# A nanobody against an MGMT family protein

Our target is an MGMT family protein from a Bryobacteraceae bacterium.

Target: MKLEEFRAIVRCIERGQVMTYAQVAAAAGYPTGARQVVWSLKACPPDVPWHRVVGKGLEVRLSGLPGLEQITRLELEGWRVRGRKLVRLEEESQSQLKAPRTTRRKNAAKTW

Starting nanobody, numbered sequentially along the chain: EVQLVESGGGLVQAGGSLRLSCVASGIERPLFAMAWYRQPPGNERDWVATIVGELQRYADSVKGRFTVSRDNAKNTLYLQMNSLEPEDTATYYCWDIMLKIWGQGTLVTVSS

Computed backbone of the complex, before any changes:
Amino acid sequence: MKLEEFRAIVRCIERGQVMTYAQVAAAAGYPTGARQVVWSLKACPPDVPWHRVVGKGLEVRLSGLPGLEQITRLELEGWRVRGRKLVRLEEESQSQLKAPRTTRRKNAAKTW
Amino acid sequence: EVQLVESGGGLVQAGGSLRLSCVASGIERPLFAMAWYRQPPGNERDWVATIVGELQRYADSVKGRFTVSRDNAKNTLYLQMNSLEPEDTATYYCWDIMLKIWGQGTLVTVSS
Repeated sequence: MKLEEFRAIVRCIERGQVMTYAQVAAAAGYPTGARQVVWSLKACPPDVPWHRVVGKGLEVRLSGLPGLEQITRLELEGWRVRGRKLVRLEEESQSQLKAPRTTRRKNAAKTW
Repeated sequence: EVQLVESGGGLVQAGGSLRLSCVASGIERPLFAMAWYRQPPGNERDWVATIVGELQRYADSVKGRFTVSRDNAKNTLYLQMNSLEPEDTATYYCWDIMLKIWGQGTLVTVSS
């Protein structure tokens, strides 16, 4: 198993994006290799954005100081973390809006 | 709704070439991490190739014969298959790694 293949895939993850360990493994053609992905990211070079790799369900699996560092970096990149789970900024296209109408003073700035 | 639709499969003689296409519709973001898999008759799906950003990876069995590429302007993933062998006979699927969605597949039959 070539750890450098996993790291090369991780280097492709851009700011504001994440992949799961399983997704990285699948991208390398090794869909059962999530544990090996975890191993490849320990003590990796600083140019590998290890913090952009998370567990199933978009959960931070690292504990302790490494987990706190990961959360901090992800928040700087636009994620919100609730508990240990990443919540991406909701796209405004979802209509939890409502536009129920009692917002008569609904600010024009919000509506346009 | 995101959909992936493969095309380009068919019957080809050994030694021949085919080019598969996978068109993604309903995508609001650029394609980032995509893969080709294939399922030979009576067997499990096997990884063929991956493209992540500008990184391309191939299974050993197809390296040097197959090329994966992407046209972001058309939201299309390609698989150029050269020097086809009967062992390449399979249903080929495209896979969006980030969205975890599969296409419906396109059948490639390589006759001897």

Every structure and binding effect here is a computational prediction, with nothing measured at the bench.

## The three binder loops

We begin with R to V at position 29, L to Y at 55, M to I at 98 and K to Y at 100: a probable impairment relative to the start. In a shifted pose, Y55 keeps leucine's contacts with target A8, I9 and C12, and Y100 settles against target Q23. I98 still touches target M19, but its backbone hydrogen bond to Q23 is gone, which may contribute.

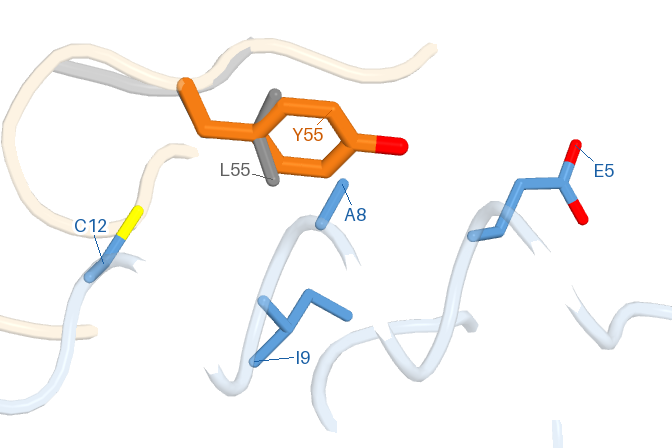
L to Y at 55 near target E5, A8, I9 and C12, with the old binder overlaid on the new pose (old side chain gray, new orange, target blue). The close-ups each come from a single predicted structure, whose polar contacts are dashed; the description keeps to bonds found in a majority of the models.

Under L to M at 31, F to I at 32, Q to T at 56 and R to K at 57, predicted affinity falls steeply. No reliable pose emerges. Previously, F32 lay against target C12 and I13, and R57 formed a salt bridge with target E5, but we cannot single out a cause.

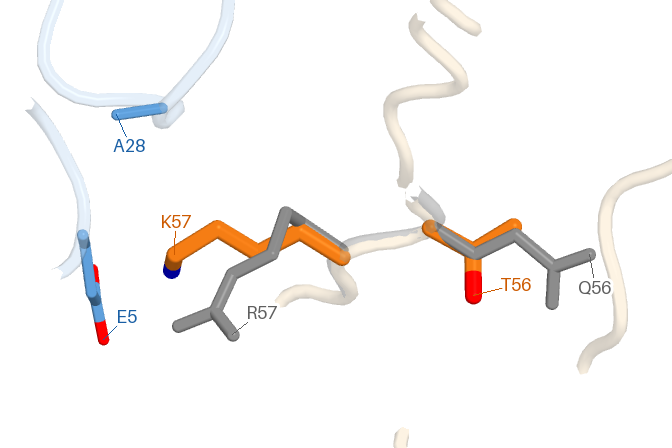
R to K at 57 and Q to T at 56, overlaid on the earlier pose near target E5 and A28.

Bearing F to L at 32 and T to N at 50, the binder is predicted to bind much less strongly. It cannot be placed with confidence. The original T50, in CDR2, rests on target A27 and hydrogen-bonds to its backbone, a geometry that asparagine may struggle to reproduce.

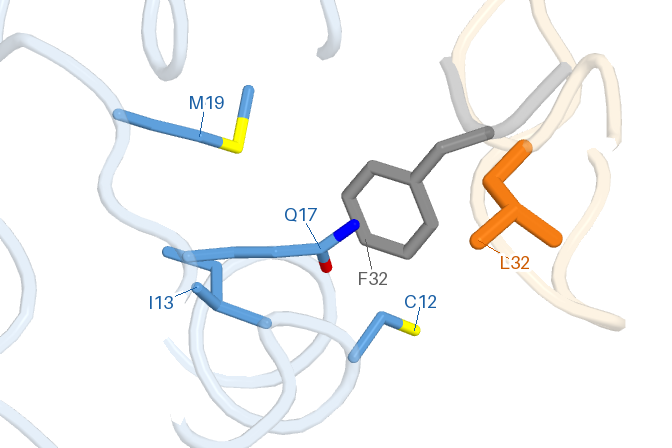
F to L at 32, overlaid on the earlier pose near target C12, I13, Q17 and M19.

The binder with E to N at 28 and M to L at 98 badly underperforms the current lead in the model. Position 28 has no steady contact either way. In CDR3, L98 keeps the backbone bond to target Q23 but loses target M19 as the pose moves. Perhaps methionine's longer reach matters.

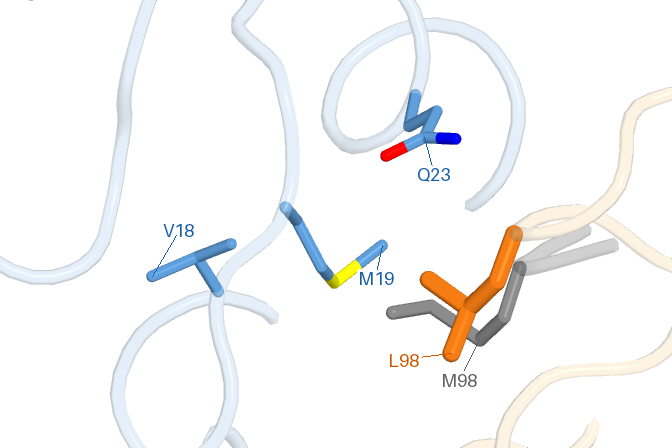
M to L at 98, with target V18, M19 and Q23.

For T to F at 50 with M to S at 98, the computed call is far worse. There is no dependable pose to inspect. Phenylalanine lacks threonine's hydroxyl and could crowd target A27, while serine offers little to target M19. Either could be responsible.

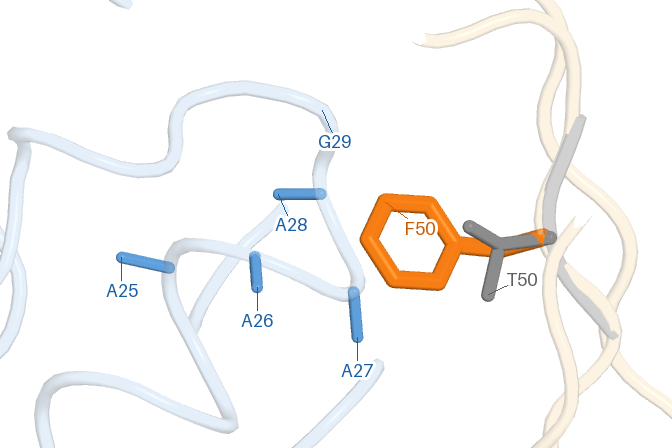
T to F at 50, overlaid on the earlier pose beside target A25 through G29.

## Position 57 and CDR3

Now, R to I at 57, on its own, is expected to strengthen the complex. This CDR2 residue gives up its salt bridge with target E5 and lies against target I9 instead. The pose adjusts, and binder M98 packs against target Q23. Burying nonpolar surface seems to be worth more here than the ion pair. This becomes the current lead.

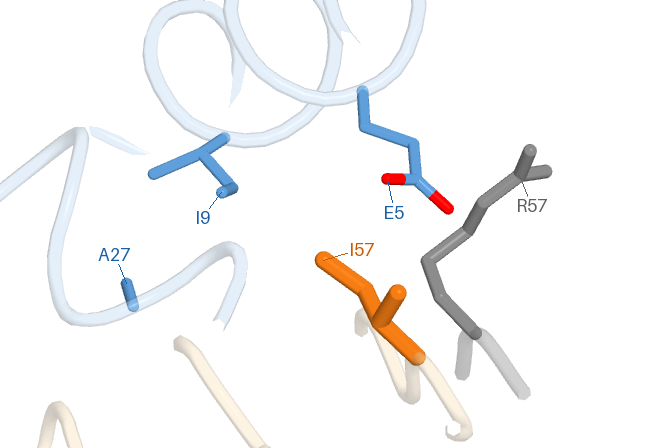
R to I at 57, with target E5, I9 and A27.

Next come I to E at 57 and W to Y at 95: probably a severe impairment. E57 loses target I9 and brings a negative charge close to target E5, where we would expect repulsion. In the altered pose, Y95 also lacks tryptophan's contacts with target A26 and W112.

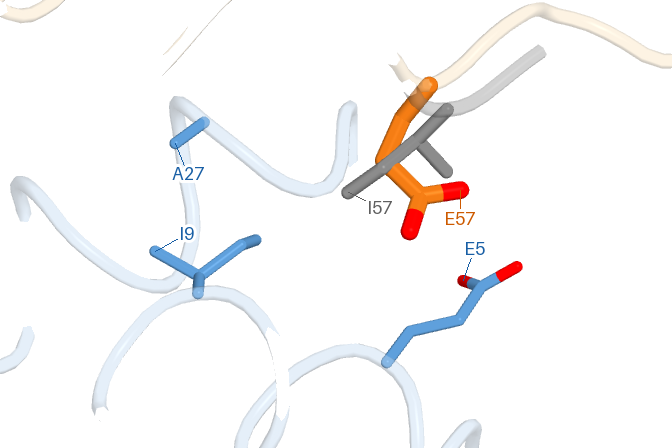
I to E at 57, with target E5, I9 and A27.

With E to T at 28 and K to D at 100, predicted affinity goes up. K100 only grazed target N107 and A108, neither new residue has a steady partner, and binder M98 stops packing against target Q23. The contacts do not explain the gain. Both changes join I57 in the current lead.

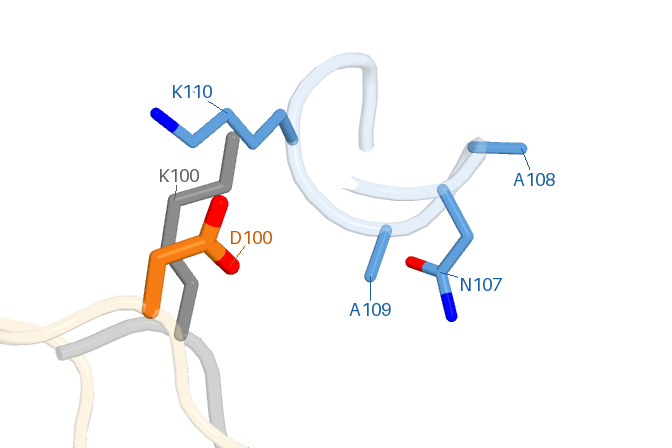
K to D at 100, with target N107, A108, A109 and K110.

Carrying F to V at 32, I to L at 57, W to F at 95 and I to L at 97, the binder has about the same modelled strength. As the pose shifts, V32 loses target C12 and F95 loses target A26. However, L57 keeps target I9, and L97 lies on target A26 and A27 with a backbone bond to Q23. Gains may offset losses, and the current lead stays.

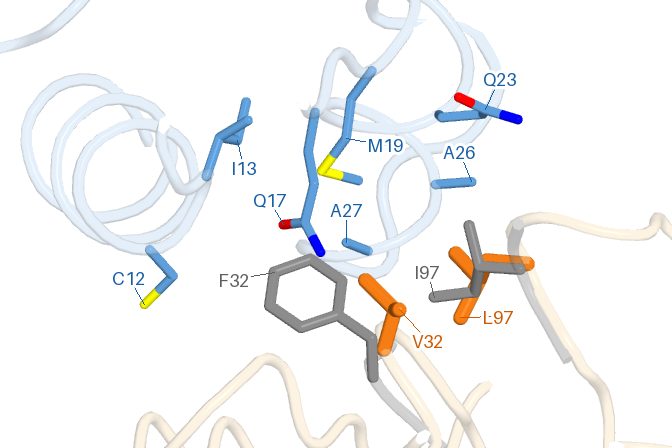
I to L at 97 and F to V at 32, with target C12, I13, Q17, M19, Q23, A26 and A27.

## CDR1 and its neighbors

With R to G at 29 and F to I at 32, the binder is predicted to trail the current lead. Position 29 has no steady contact before or after. I32 leaves target C12 and only brushes Q17, while binder V52 slips off target I9 in the new pose.

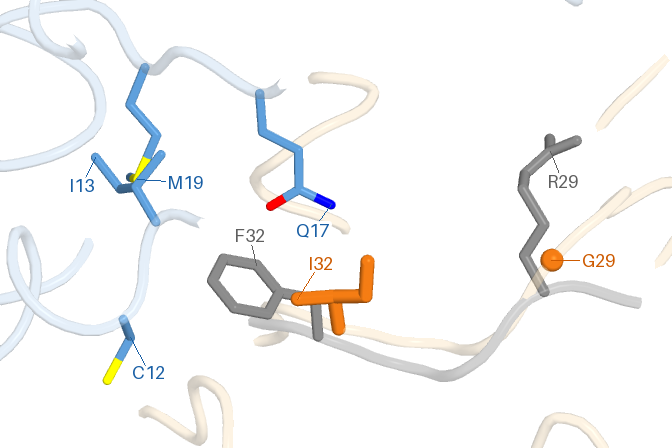
F to I at 32 and R to G at 29, with target C12, I13, Q17 and M19.

Take F to Y at 32, I to L at 57, I to E at 97 and D to Y at 100, and the prediction is much worse. The model finds no convincing pose. One suspect is E97, which puts a charge where isoleucine lay against target Q23 and A27.

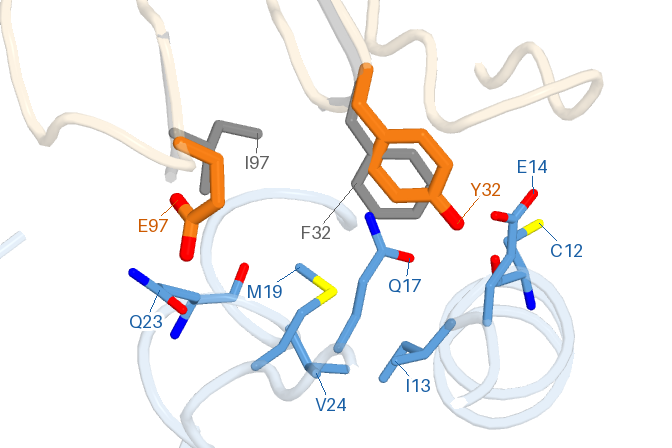
F to Y at 32 and I to E at 97, overlaid on the earlier pose near target C12, I13, E14, Q17, M19, Q23 and V24.

By itself, F to I at 32 is expected to weaken the complex. I32 trades target C12 for glancing contact with E14 and Q17. Binder M98 gains target Q17, but packing is lost between V52 and target I9, L55 and target C12, and I97 and target Q23. In this background, the ring seems to help seat all three loops.

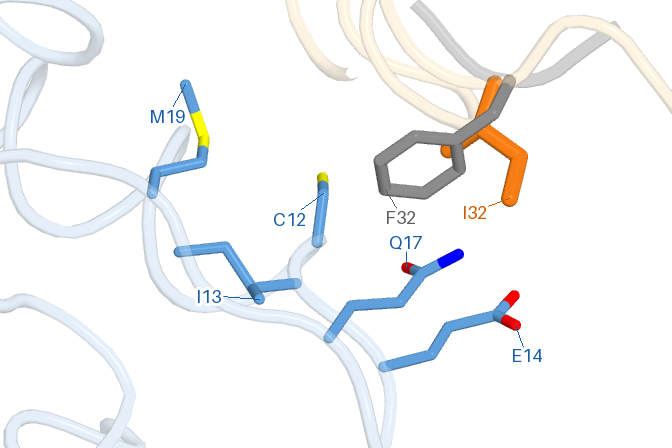
F to I at 32, with target C12, I13, E14, Q17 and M19.

F to Y at 32 with T to G at 50 is a probable large setback. Y32 hydrogen-bonds to the backbone of target C12 and I13. But G50, with no side chain, loses the bond to target A27 and scarcely reaches it, and binder V52 loses target C12. The new bonds apparently cannot compensate.

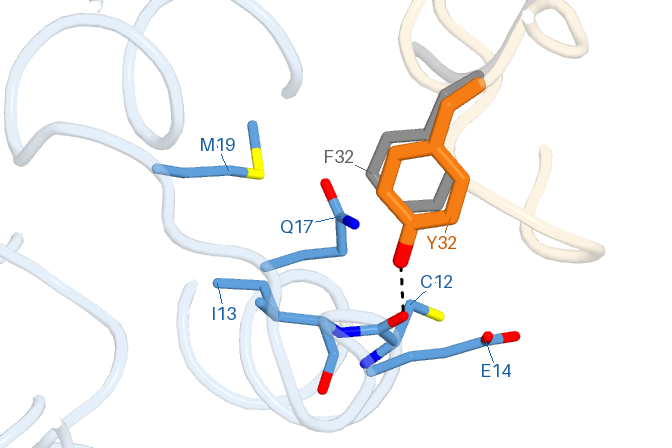
F to Y at 32, with target C12, I13, E14, Q17 and M19.

Under F to V at 32 and D to N at 100, computed affinity drops sharply. V32 keeps target C12 and N100 skims target Q23, yet the binder moves. Its L55 leaves target I9 and C12, and its I57 swaps target I9 for E5 and A28. Losing that hydrophobic cluster is a plausible cause.

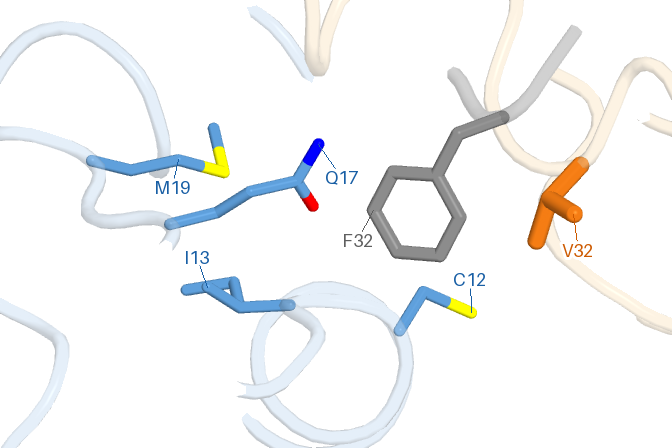
F to V at 32, with target C12, I13, Q17 and M19.

## CDR2 and the surrounding loops

Given F to I at 32, V to I at 52, E to G at 54 and D to N at 100, the binder is predicted to bind less strongly. I52 preserves valine's contacts with target I9 and C12, and positions 54 and 100 remain without steady partners. The pose shifts, with I32 again leaving target C12 and just grazing Q17.

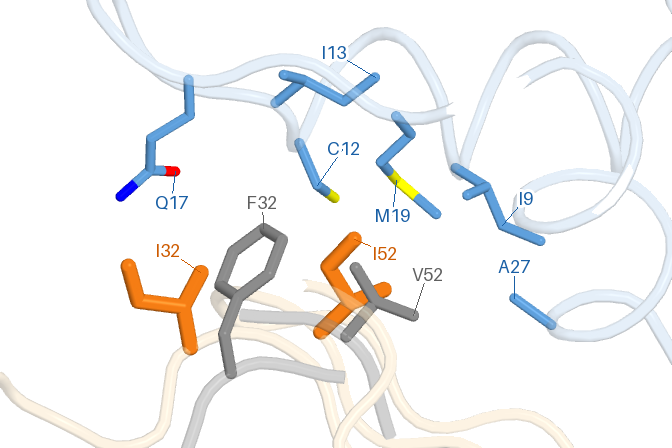
V to I at 52 and F to I at 32, with target I9, C12, I13, Q17, M19 and A27.

The binder with R to G at 29, F to I at 32, V to I at 52 and L to R at 99 is predicted to outbind the current lead. This time I32, off target C12, packs fully against Q17. In the shifted pose, binder M98 also reaches target Q17 and W95 gains target Q23, while I52 keeps target C12 but loses I9.

The first two changes fared worse as a pair, so adding the other two makes the difference. R99, like G29, has no steady contact, so any role is presumably indirect. We carry all four forward.

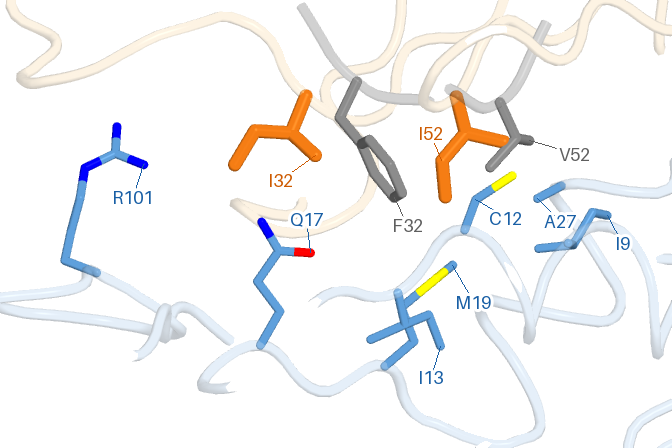
V to I at 52 and F to I at 32, with target I9, C12, I13, Q17, M19, A27 and R101.

For I to D at 57 and I to R at 97, the model's verdict is far worse. No trustworthy pose appears. Both changes put charge where isoleucine was packed, against target I9 in one case and target Q23 and A27 in the other.

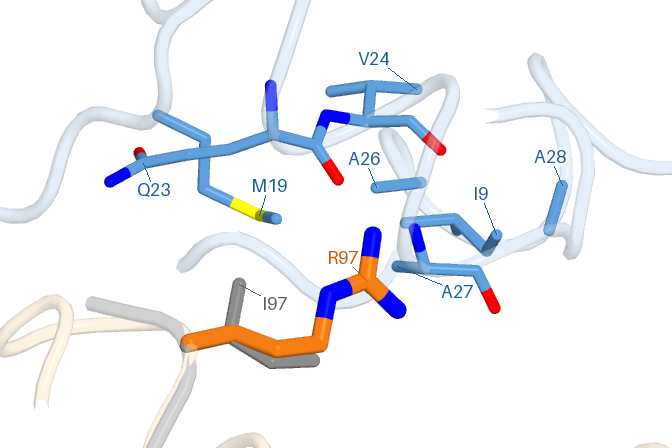
I to R at 97, overlaid on the earlier pose near target I9, M19, Q23, V24, A26, A27 and A28.

Together, P to K at 30, I to L at 32, L to G at 55 and I to N at 57 should weaken the complex greatly, by prediction. K30 finds no partner, and L32 moves from target Q17 to E14. G55 loses target A8 and I9 and hardly meets C12, while N57 only brushes I9. Binder I52 regains target I9 as the pose moves, but much of the nonpolar packing is gone.

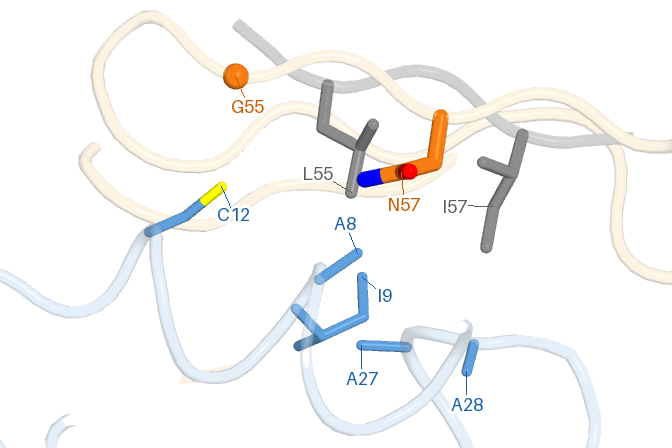
L to G at 55 and I to N at 57, with target A8, I9, C12, A27 and A28.

## The whole interface

Our best design comes from round sixteen and is predicted to bind far better than the start, with a confidently modelled interface. It carries the new residues T28, G29, I32, I52, I57, R99 and D100.

Final sequence: EVQLVESGGGLVQAGGSLRLSCVASGITGPLIAMAWYRQPPGNERDWVATIIGELQIYADSVKGRFTVSRDNAKNTLYLQMNSLEPEDTATYYCWDIMRDIWGQGTLVTVSS

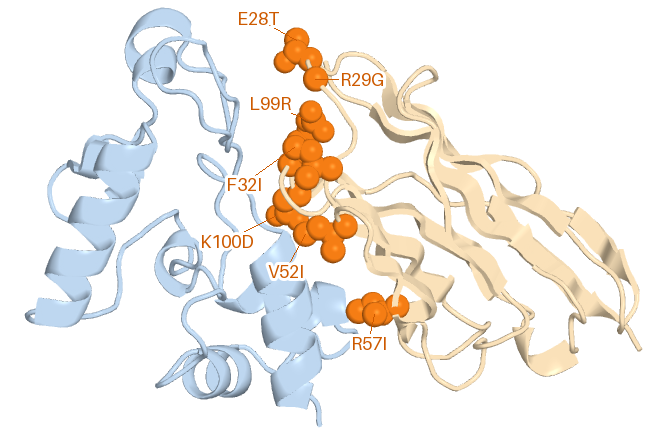
The final complex, target pale blue and binder pale orange, with side chains that differ from the start as orange spheres.

So what does this target want? The predictions favor aliphatic side chains at binder positions 52, 55 and 57, covering the helical patch of target A8, I9 and C12. Isoleucine at 57 has the clearest support, having beaten arginine in isolation.

They also favor keeping binder T50 and I97 against target A27, with T50 bonded to that residue's backbone and the backbone of I97 bonded to target Q23. Binder W95 covers target Q23 and A26, and M98 reaches target Q17 and M19. In the unchanged framework, Y37 bonds to the backbone of target A26, and W47 lies on target A28 and G29.

Binder position 32 depends on context: phenylalanine beats isoleucine in a direct comparison, yet isoleucine on target Q17 suits the final combination. The predictions discourage acidic residues at 57, charge at 97, glycine at 55, and replacing T50 or M98, though each of these warnings rests on changes made in groups.